The target is a bacterial DUF2924 domain-containing protein.

Target sequence: MKPGTRLVREWKQQVHTVEVDTEGYQYKGTRYDSLSEIARLITGTRWSGPLFFGVKAKQSRQSTETQ

Starting nanobody, numbered sequentially along its chain: QVQLVESGGGLVQAGGSLRLSCAVSGRSSSNAIMGWFRQAPGKEREFVATIIVRYGTALYADSVKGRFTISRDTAKNMVFLQMNSLKIEDTALYYCAVMYLDDDDDDYSDSGYDYWGQGTQVTVSS

This is the structural model for those sequences.
Amino acid sequence: MKPGTRLVREWKQQVHTVEVDTEGYQYKGTRYDSLSEIARLITGTRWSGPLFFGVKAKQSRQSTETQ
Amino acid sequence: QVQLVESGGGLVQAGGSLRLSCAVSGRSSSNAIMGWFRQAPGKEREFVATIIVRYGTALYADSVKGRFTISRDTAKNMVFLQMNSLKIEDTALYYCAVMYLDDDDDDYSDSGYDYWGQGTQVTVSS
């Protein structure tokens, strides 16, 4: 993904924003190495971060919340 | 074997404070997410607070924001829940839980936290 990309997902009526930079993913003022760590923190389940934030889609499921 | 033991529960008057502790044994929590959950009689277990231990980032249920603070002591393998301005509706059995972050996960998974404690009772009276 390009640096400066912003990933947005709503979960249980809260909006979560991740900014992609050259060194990782920024979420709530902290840099993470993995989207999956962020998704697991948000959901309390072992979601794949790329699936949760819609940067990796399966044919039977669209995981972005951009509607 | 991993075990979680909660402590610090008790009886407190509304407006008071309690501090819950969770000790994790058998495995370091340094690469883990720790959470606090609660269940009142007749209700489903609900999320209270969570922290990703390595980074210290915390999330809270809306019902406890501004009143509860989750923190950790990585050296002691412990997580804490400071509960201030307690209300009668905070009365519940409070559980600590841990999710280890070692798994590769390319698909949605409905598996949750790996290990749970037995719970510690918090009772808030008027």
């Amino acid at each position: 993904m390009k640096p400066g990309t912003r990933l947005v997902r709503e979960w249980k009526q809260q909006v979560h924003t991740v900014e992609v930079d050259t060194e990782g993913y920024q979420y709530k003022g902290t840099r993470y190495d993995s989207l999956s760590e962020i998704a697991r923190l948000i959901t309390g389940t072992r979601w794949s971060g790329p699936l949760f934030f819609g940067v990796k889609a399966k044919q039977s499921r669209q995981s972005t919340e951009t509607q | 074997q991993v075990q979680l033991v909660e402590s610090g529960g008790g009886l407190v008057q509304a407006g008071g404070s309690l501090r819950l502790s969770c000790a994790v044994s058998g495995r370091s929590s340094s690469n883990a997410i720790m959470g606090w959950f609660r269940q009142a009689p007749g209700k489903e277990r609900e999320f209270v607070a969570t922290i990703i231990v390595r980074y210290g980032t915390a999330l809270y249920a809306d019902s406890v924001k501004g009143r509860f603070t989750i923190s950790r002591d990585t050296a002691k393998n412990m997580v804490f829940l400071q509960m201030n301005s307690l209300k009668i509706e905070d009365t519940a059995l409070y559980y600590c839980a841990v999710m280890y972050l070692d798994d590769d996960d390319d698909d949605y998974s409905d598996s949750g936290y790996d290990y749970w404690g037995q719970g510690t009772q918090v009772t808030v009276s008027s």

Every structure here is computed, and every effect on binding is a prediction from the modelled interface, not a measurement.

Is there any binding benefit from Ile52Val in the binder?

Prediction: None, it's a liability. Ile52, in the binder's CDR2 loop, rests against the target's Tyr32 and Leu41. Valine is one carbon shorter and may lose some of that contact while offering nothing new, though the design yields no reliable pose to check. The starting design remains the current lead.

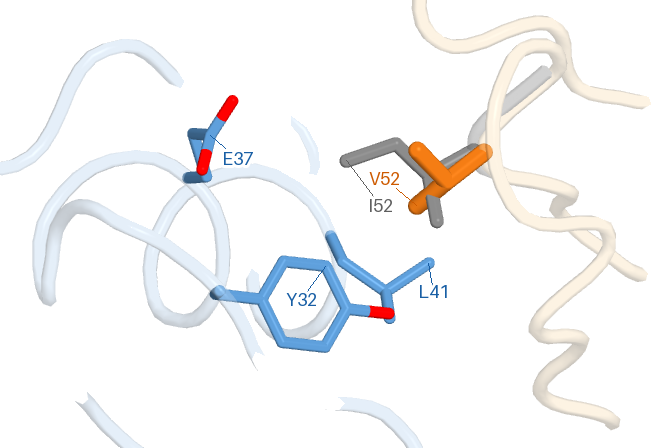
Ile52Val, with the old side chain in gray, the new one in orange, and target residues Tyr32, Glu37 and Leu41 in blue. In every panel, a dashed line is a polar contact in that particular model; some don't hold up in repeat predictions, and the text doesn't count them.

Should we worry that Ser111Asp might wreck binding?

Prediction: No, it seems to leave binding alone. Ser111, in CDR3, shares a backbone-to-backbone hydrogen bond with target Arg46, which in principle needs no particular side chain. Where the aspartate sits is uncertain, and the mutation is not kept.

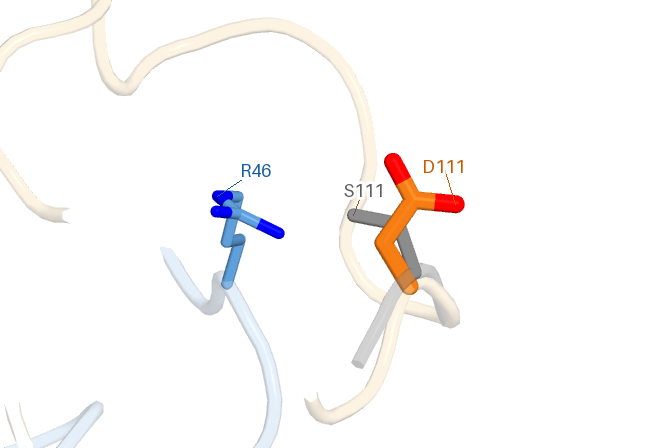
Ser111Asp beside target Arg46.

Does Tyr55Met do anything to binding at all?

Prediction: Yes, it weakens it. Tyr55 in CDR2 lies against the target's Thr30, Tyr32 and Glu37, and hydrogen-bonds to that glutamate. The methionine design cannot be placed with confidence, but a flexible chain is plausibly a poor substitute for a flat ring with a polar tip. Tyrosine stays.

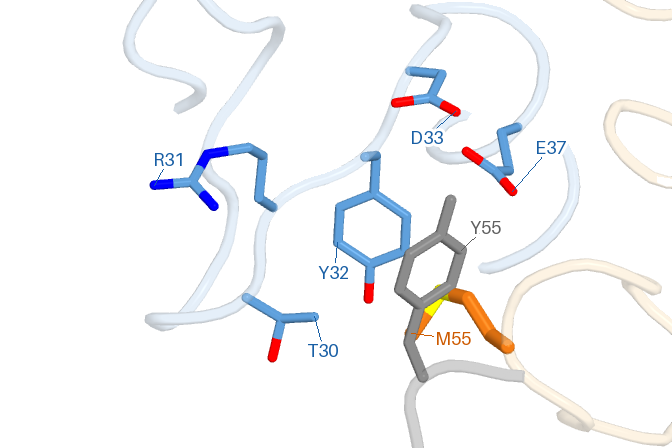
Tyr55Met with target Thr30, Tyr32 and Glu37.

Is Tyr55Asp worth making?

Prediction: Probably not; binding is expected to fall. Aspartate removes the same ring and could put a negative charge near target Glu37. With no dependable pose, that is only inference, and the lost tyrosine is what this design has in common with the methionine one. The current lead is unchanged.

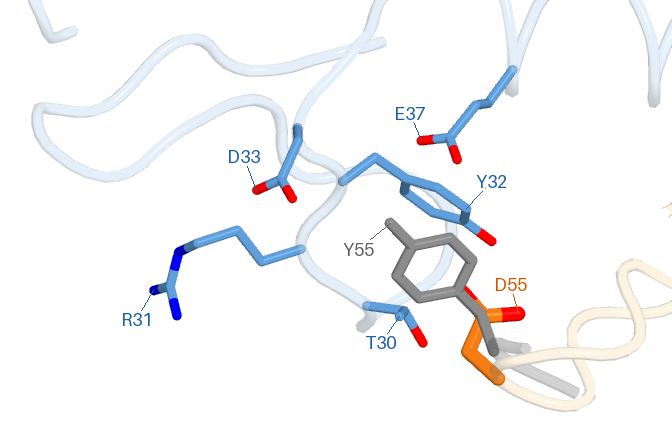
Tyr55Asp laid onto the earlier pose, with target Thr30, Tyr32 and Glu37.

Does binding gain anything from Asp106Tyr?

Prediction: Yes, a benefit is expected. Asp106 in CDR3 only grazes the target's Ser48 and Leu51, and the tyrosine makes similarly faint contact with target Arg40, Arg46 and Ser48. These contacts don't explain the gain. One possibility is that interrupting a long run of aspartates eases repulsion within the loop. This design becomes the current lead.

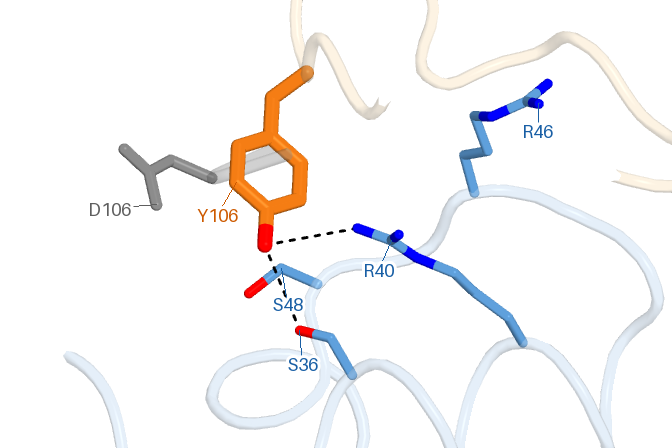
Asp106Tyr with target Arg40, Arg46 and Ser48, the old binder laid onto the new pose.

Is there reason to fear that Tyr113Ile will hurt binding?

Prediction: Yes, binding should worsen sharply. Tyr113 in CDR3 sits against target Gly44. Glycine has no side chain, so it exposes backbone that a flat ring may cover better than branched isoleucine can. The design has no trustworthy pose and is dropped.

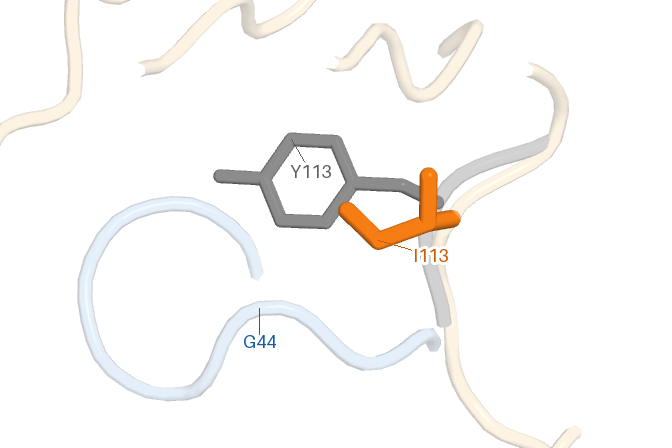
Tyr113Ile laid onto the earlier pose, next to target Gly44.

Does Gly112Tyr make any difference to binding?

Prediction: Not really, it's neutral. The backbone of Gly112 in CDR3 hydrogen-bonds to target Arg46, whereas the tyrosine leans on target Gly44 and Thr45. Binder Tyr108 also gains contact with target Trp47, but binder Ser111 loses its backbone bond to Arg46. New packing seems to offset lost hydrogen bonds, and glycine is retained.

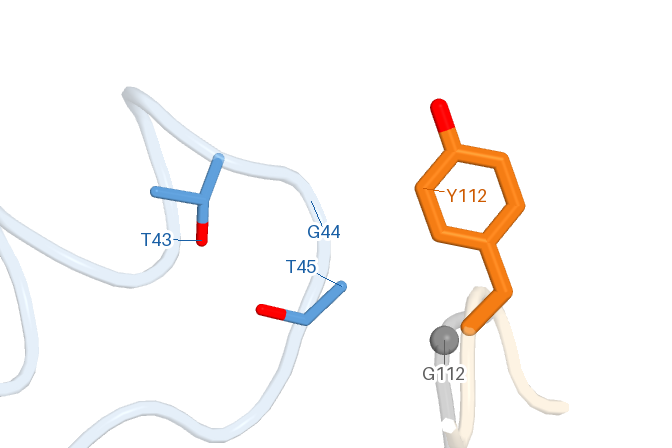
Gly112Tyr with target Thr43, Gly44 and Thr45.

What about Ser109Pro: is it worth it?

Prediction: Probably, yes. A large gain in binding is expected. Ser109 in CDR3 just brushes the target's Thr45 and Arg46, while proline nestles against target Thr45 and Trp47.

The surrounding hydrogen bonds change too. The backbone of binder Asp103 reaches target Arg40, and binder Tyr106 and Asp110 bond to the backbone of target Arg46, while binder Ser111 loses its bond there. Proline restricts the backbone, so it may favor a loop shape that fits this stretch of the target as well as supplying a nonpolar ring. This is now the current lead.

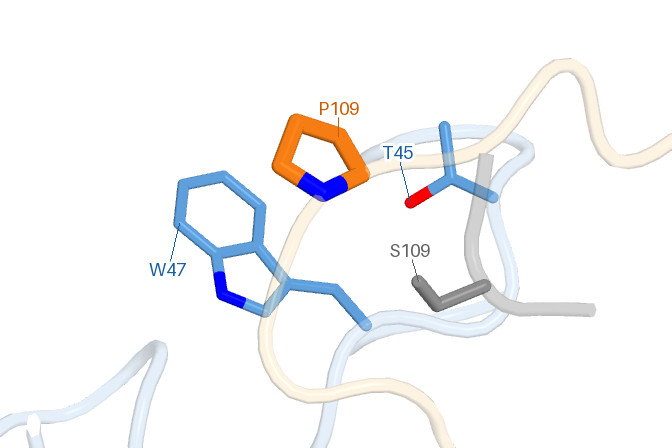
Ser109Pro with target Thr45 and Trp47, the old binder laid onto the new pose.

Any binding benefit from Tyr55Leu + Asp110Tyr?

Prediction: None, the pair is a major liability. It removes the CDR2 ring that meets target Thr30, Tyr32 and Glu37, along with a CDR3 aspartate that holds target Arg46 through packing, a hydrogen bond and a salt bridge. Either loss could matter, and no convincing pose emerges. The blame can't be divided, and neither mutation is kept.

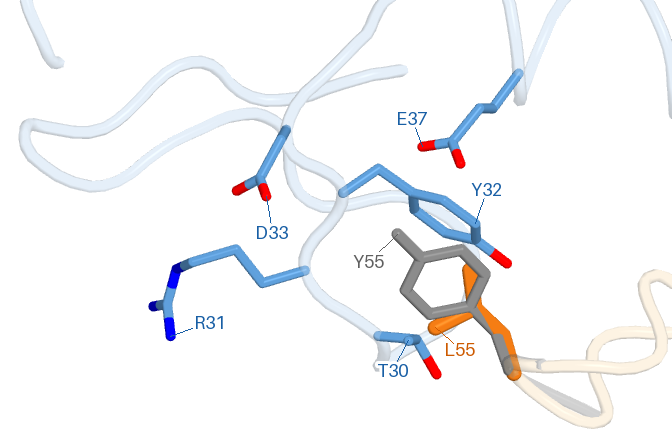
Tyr55Leu laid onto the earlier pose, with target Thr30, Tyr32 and Glu37.

Should we be concerned about what Pro109Trp does to binding?

Prediction: Yes, binding is expected to be far weaker. Tryptophan gives up proline's backbone constraint and brings a much larger ring to the spot beside target Thr45 and Trp47. A looser loop or crowding could be responsible, but the modelled complex is too uncertain to say. Proline stays.

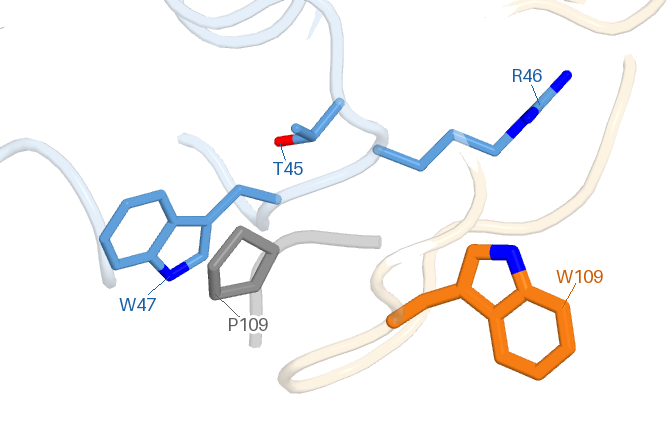
Pro109Trp laid onto the earlier pose, with target Thr45, Arg46 and Trp47.

Does Thr50Asn + Tyr108Ser affect binding at all?

Prediction: Yes, it strengthens it. In CDR2, Asn50 keeps threonine's contact with target Leu41 and adds a hydrogen bond to that residue's backbone, a job well suited to an amide. In CDR3, position 108 only skims target Trp47 before and after, but the backbone of neighboring Asp107 gains a hydrogen bond to that tryptophan. Either mutation could be responsible, and both go forward in the current lead.

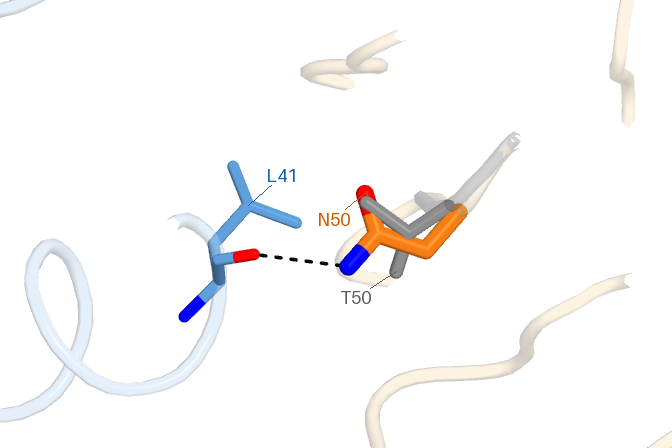
Thr50Asn beside target Leu41.

Would Asp107Glu + Ser108Thr be worthwhile?

Prediction: Probably not; binding should fall. Glu107 preserves the aspartate's backbone bond to target Trp47 and its contact with target Leu51, and also reaches target Gln59. Thr108, like serine, hardly meets Trp47, and adds a glancing contact with target Lys58. Nothing in these contacts accounts for the decline, and the pair is set aside.

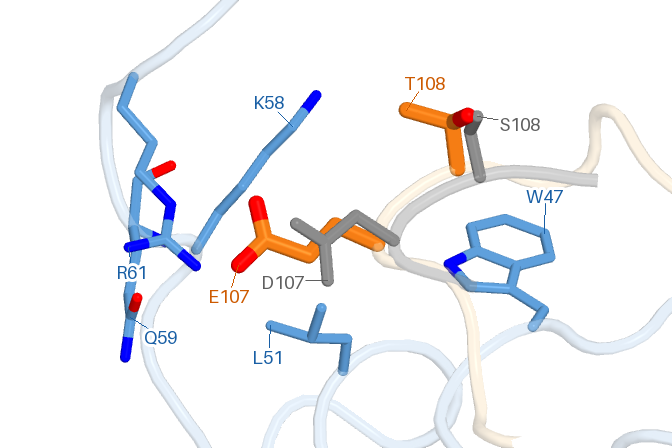
Asp107Glu + Ser108Thr with target Trp47, Leu51, Lys58 and Gln59.

Does Pro109Asn bring any binding benefit?

Prediction: No, it's a liability. Asparagine lies against target Thr45 and Trp47 just as proline does, so reaching those partners is evidently not enough. Together with the tryptophan design, this suggests that proline's compact, rigid ring is what matters. The current lead holds.

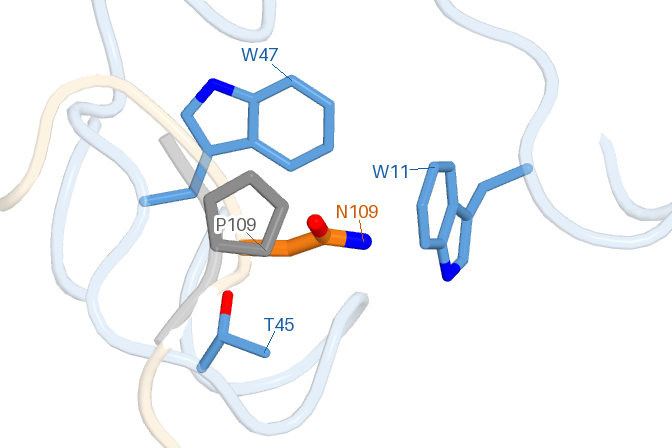
Pro109Asn with target Trp11, Thr45 and Trp47.

Should we worry about binding with Asn50Tyr + Leu59Phe?

Prediction: Yes, a steep drop is expected. Binder Asn50 hydrogen-bonds to the backbone of target Leu41, and binder Leu59 fits among the target's His16, Lys28, Leu41 and Ile42. Two aromatic rings may overfill this shared patch, although the design has no reliable pose and neither CDR2 mutation is tested alone. Both are discarded.

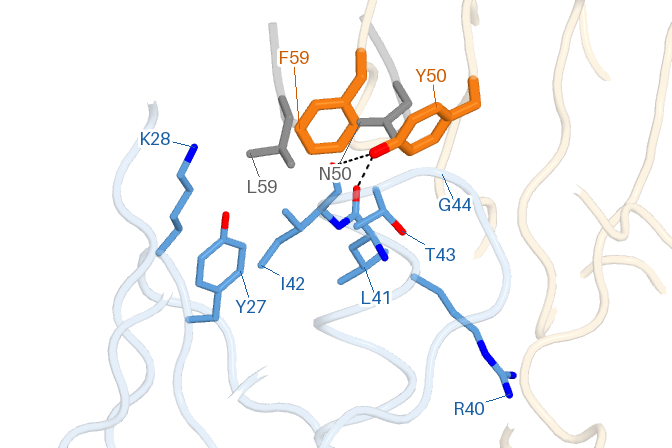
Asn50Tyr + Leu59Phe with target Lys28, Arg40, Leu41 and Ile42.

Does Ile52Asp change binding in any way?

Prediction: Yes, it strengthens it. Isoleucine's nonpolar contact with target Tyr32 and Leu41 gives way to a hydrogen bond with Tyr32. There are apparent costs: the aspartate sits near the like charge of target Glu37, and binder Tyr55 loses its hydrogen bond to that residue. Binder Leu101 also shifts from target Arg40 to Glu37. The new bond, which valine's side chain cannot make, may outweigh those costs. This design takes over as the current lead.

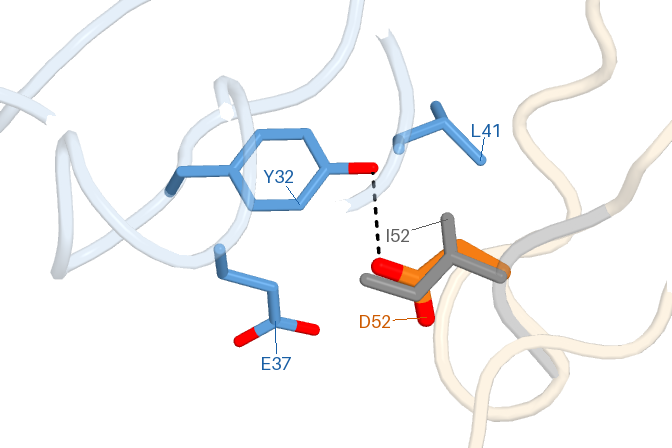
Ile52Asp with target Tyr32, Glu37 and Leu41.

Is Asp107Ile worth adding to the binder?

Prediction: Probably not; binding is expected to fall a long way. Asp107 rests on target Leu51, while isoleucine leaves it and scarcely reaches target Arg46. Binder Asp103 also loses its backbone bond to target Arg40, along with its packing and salt bridge with Arg46. Since the glutamate-containing design also fares worse, aspartate may help set the loop's shape. It stays in place.

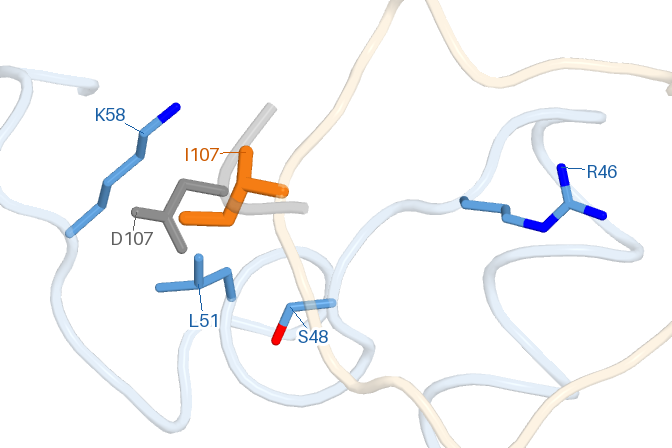
Asp107Ile with target Arg46, Ser48, Leu51 and Lys58.

Is there a binding advantage to Tyr100Phe + Tyr106Phe?

Prediction: None, it's a drawback. Each CDR3 mutation removes only a hydroxyl. Phe100 keeps the backbone bond to target Arg46, but Phe106 has no lasting contact, where Tyr106 lies against Arg46 and pairs with the target backbone at Arg46 and Ser48. Binder Asp103 and Asp104 lose their backbone bonds to target Arg40, while binder Ser111 regains its bond to Arg46. The loop appears to rearrange, though neither mutation can be singled out. Both tyrosines are retained.

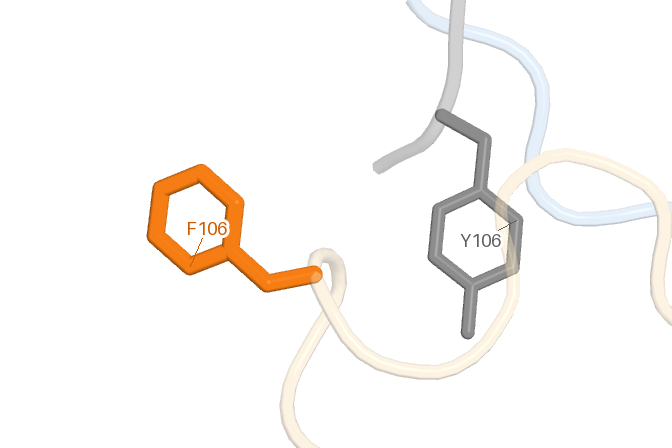
Tyr106Phe, the old binder laid onto the new pose, with no target residue near enough to draw.

Need we worry that Leu101Tyr will spoil binding?

Prediction: No, binding looks about the same. Leu101 in CDR3 sits against target Glu37, while tyrosine makes only light contact with target Arg40. Binder Asp102 takes over from Asp103 in bonding through its backbone to Arg40 and lying against target Arg46, and adds a salt bridge to Arg40. The exchange seems to even out, and the current lead stands.

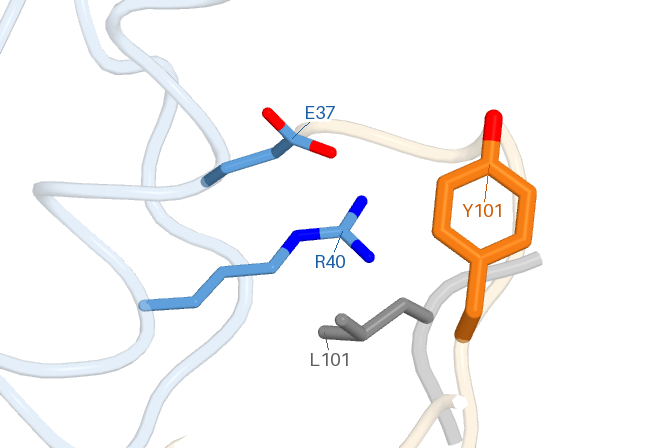
Leu101Tyr with target Glu37 and Arg40.

The best design overall carries Thr50Asn + Ile52Asp + Asp106Tyr + Tyr108Ser + Ser109Pro. It is predicted to bind far better than the starting nanobody, and its interface is modelled with confidence.

Final sequence: QVQLVESGGGLVQAGGSLRLSCAVSGRSSSNAIMGWFRQAPGKEREFVANIDVRYGTALYADSVKGRFTISRDTAKNMVFLQMNSLKIEDTALYYCAVMYLDDDDYDSPDSGYDYWGQGTQVTVSS

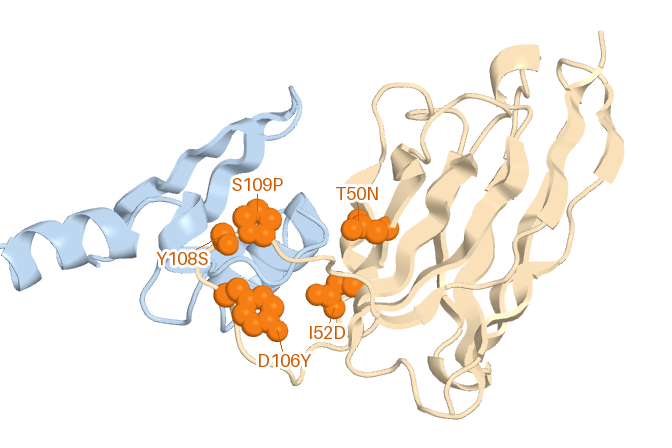
The whole final complex, with the target in pale blue, the binder in pale orange and the mutated side chains as orange spheres.

So what does this target want from a binder? Around its Tyr32, Glu37 and Leu41, the predictions favor a CDR2 that combines packing with short polar side chains. Binder Tyr55 and Leu59 supply an aromatic ring and a medium-sized nonpolar group, joined by Ile33 from CDR1. Binder Asn50 hydrogen-bonds to the target backbone, Asp52 and Thr57 bond to target Tyr32, and binder Arg54 forms a salt bridge with target Glu37.

Along the target's Arg40 to Ser48, the predictions favor an acidic CDR3 with a compact, rigid proline at 109. Target Arg46 is the hub, forming salt bridges with binder Asp103, Asp110 and Asp114, while target Arg40 pairs with binder Asp105. The loop does best with tyrosines at 106 and 113 and aspartate at 107.

The predictions argue against replacing binder Tyr55, Asp107, Pro109 or Tyr113, against enlarging positions 50 and 59 together, and against removing the hydroxyls at both 100 and 106. Extra rings at 101 or 112 bring no expected gain, so a new contact is best judged alongside what it displaces elsewhere in the loop.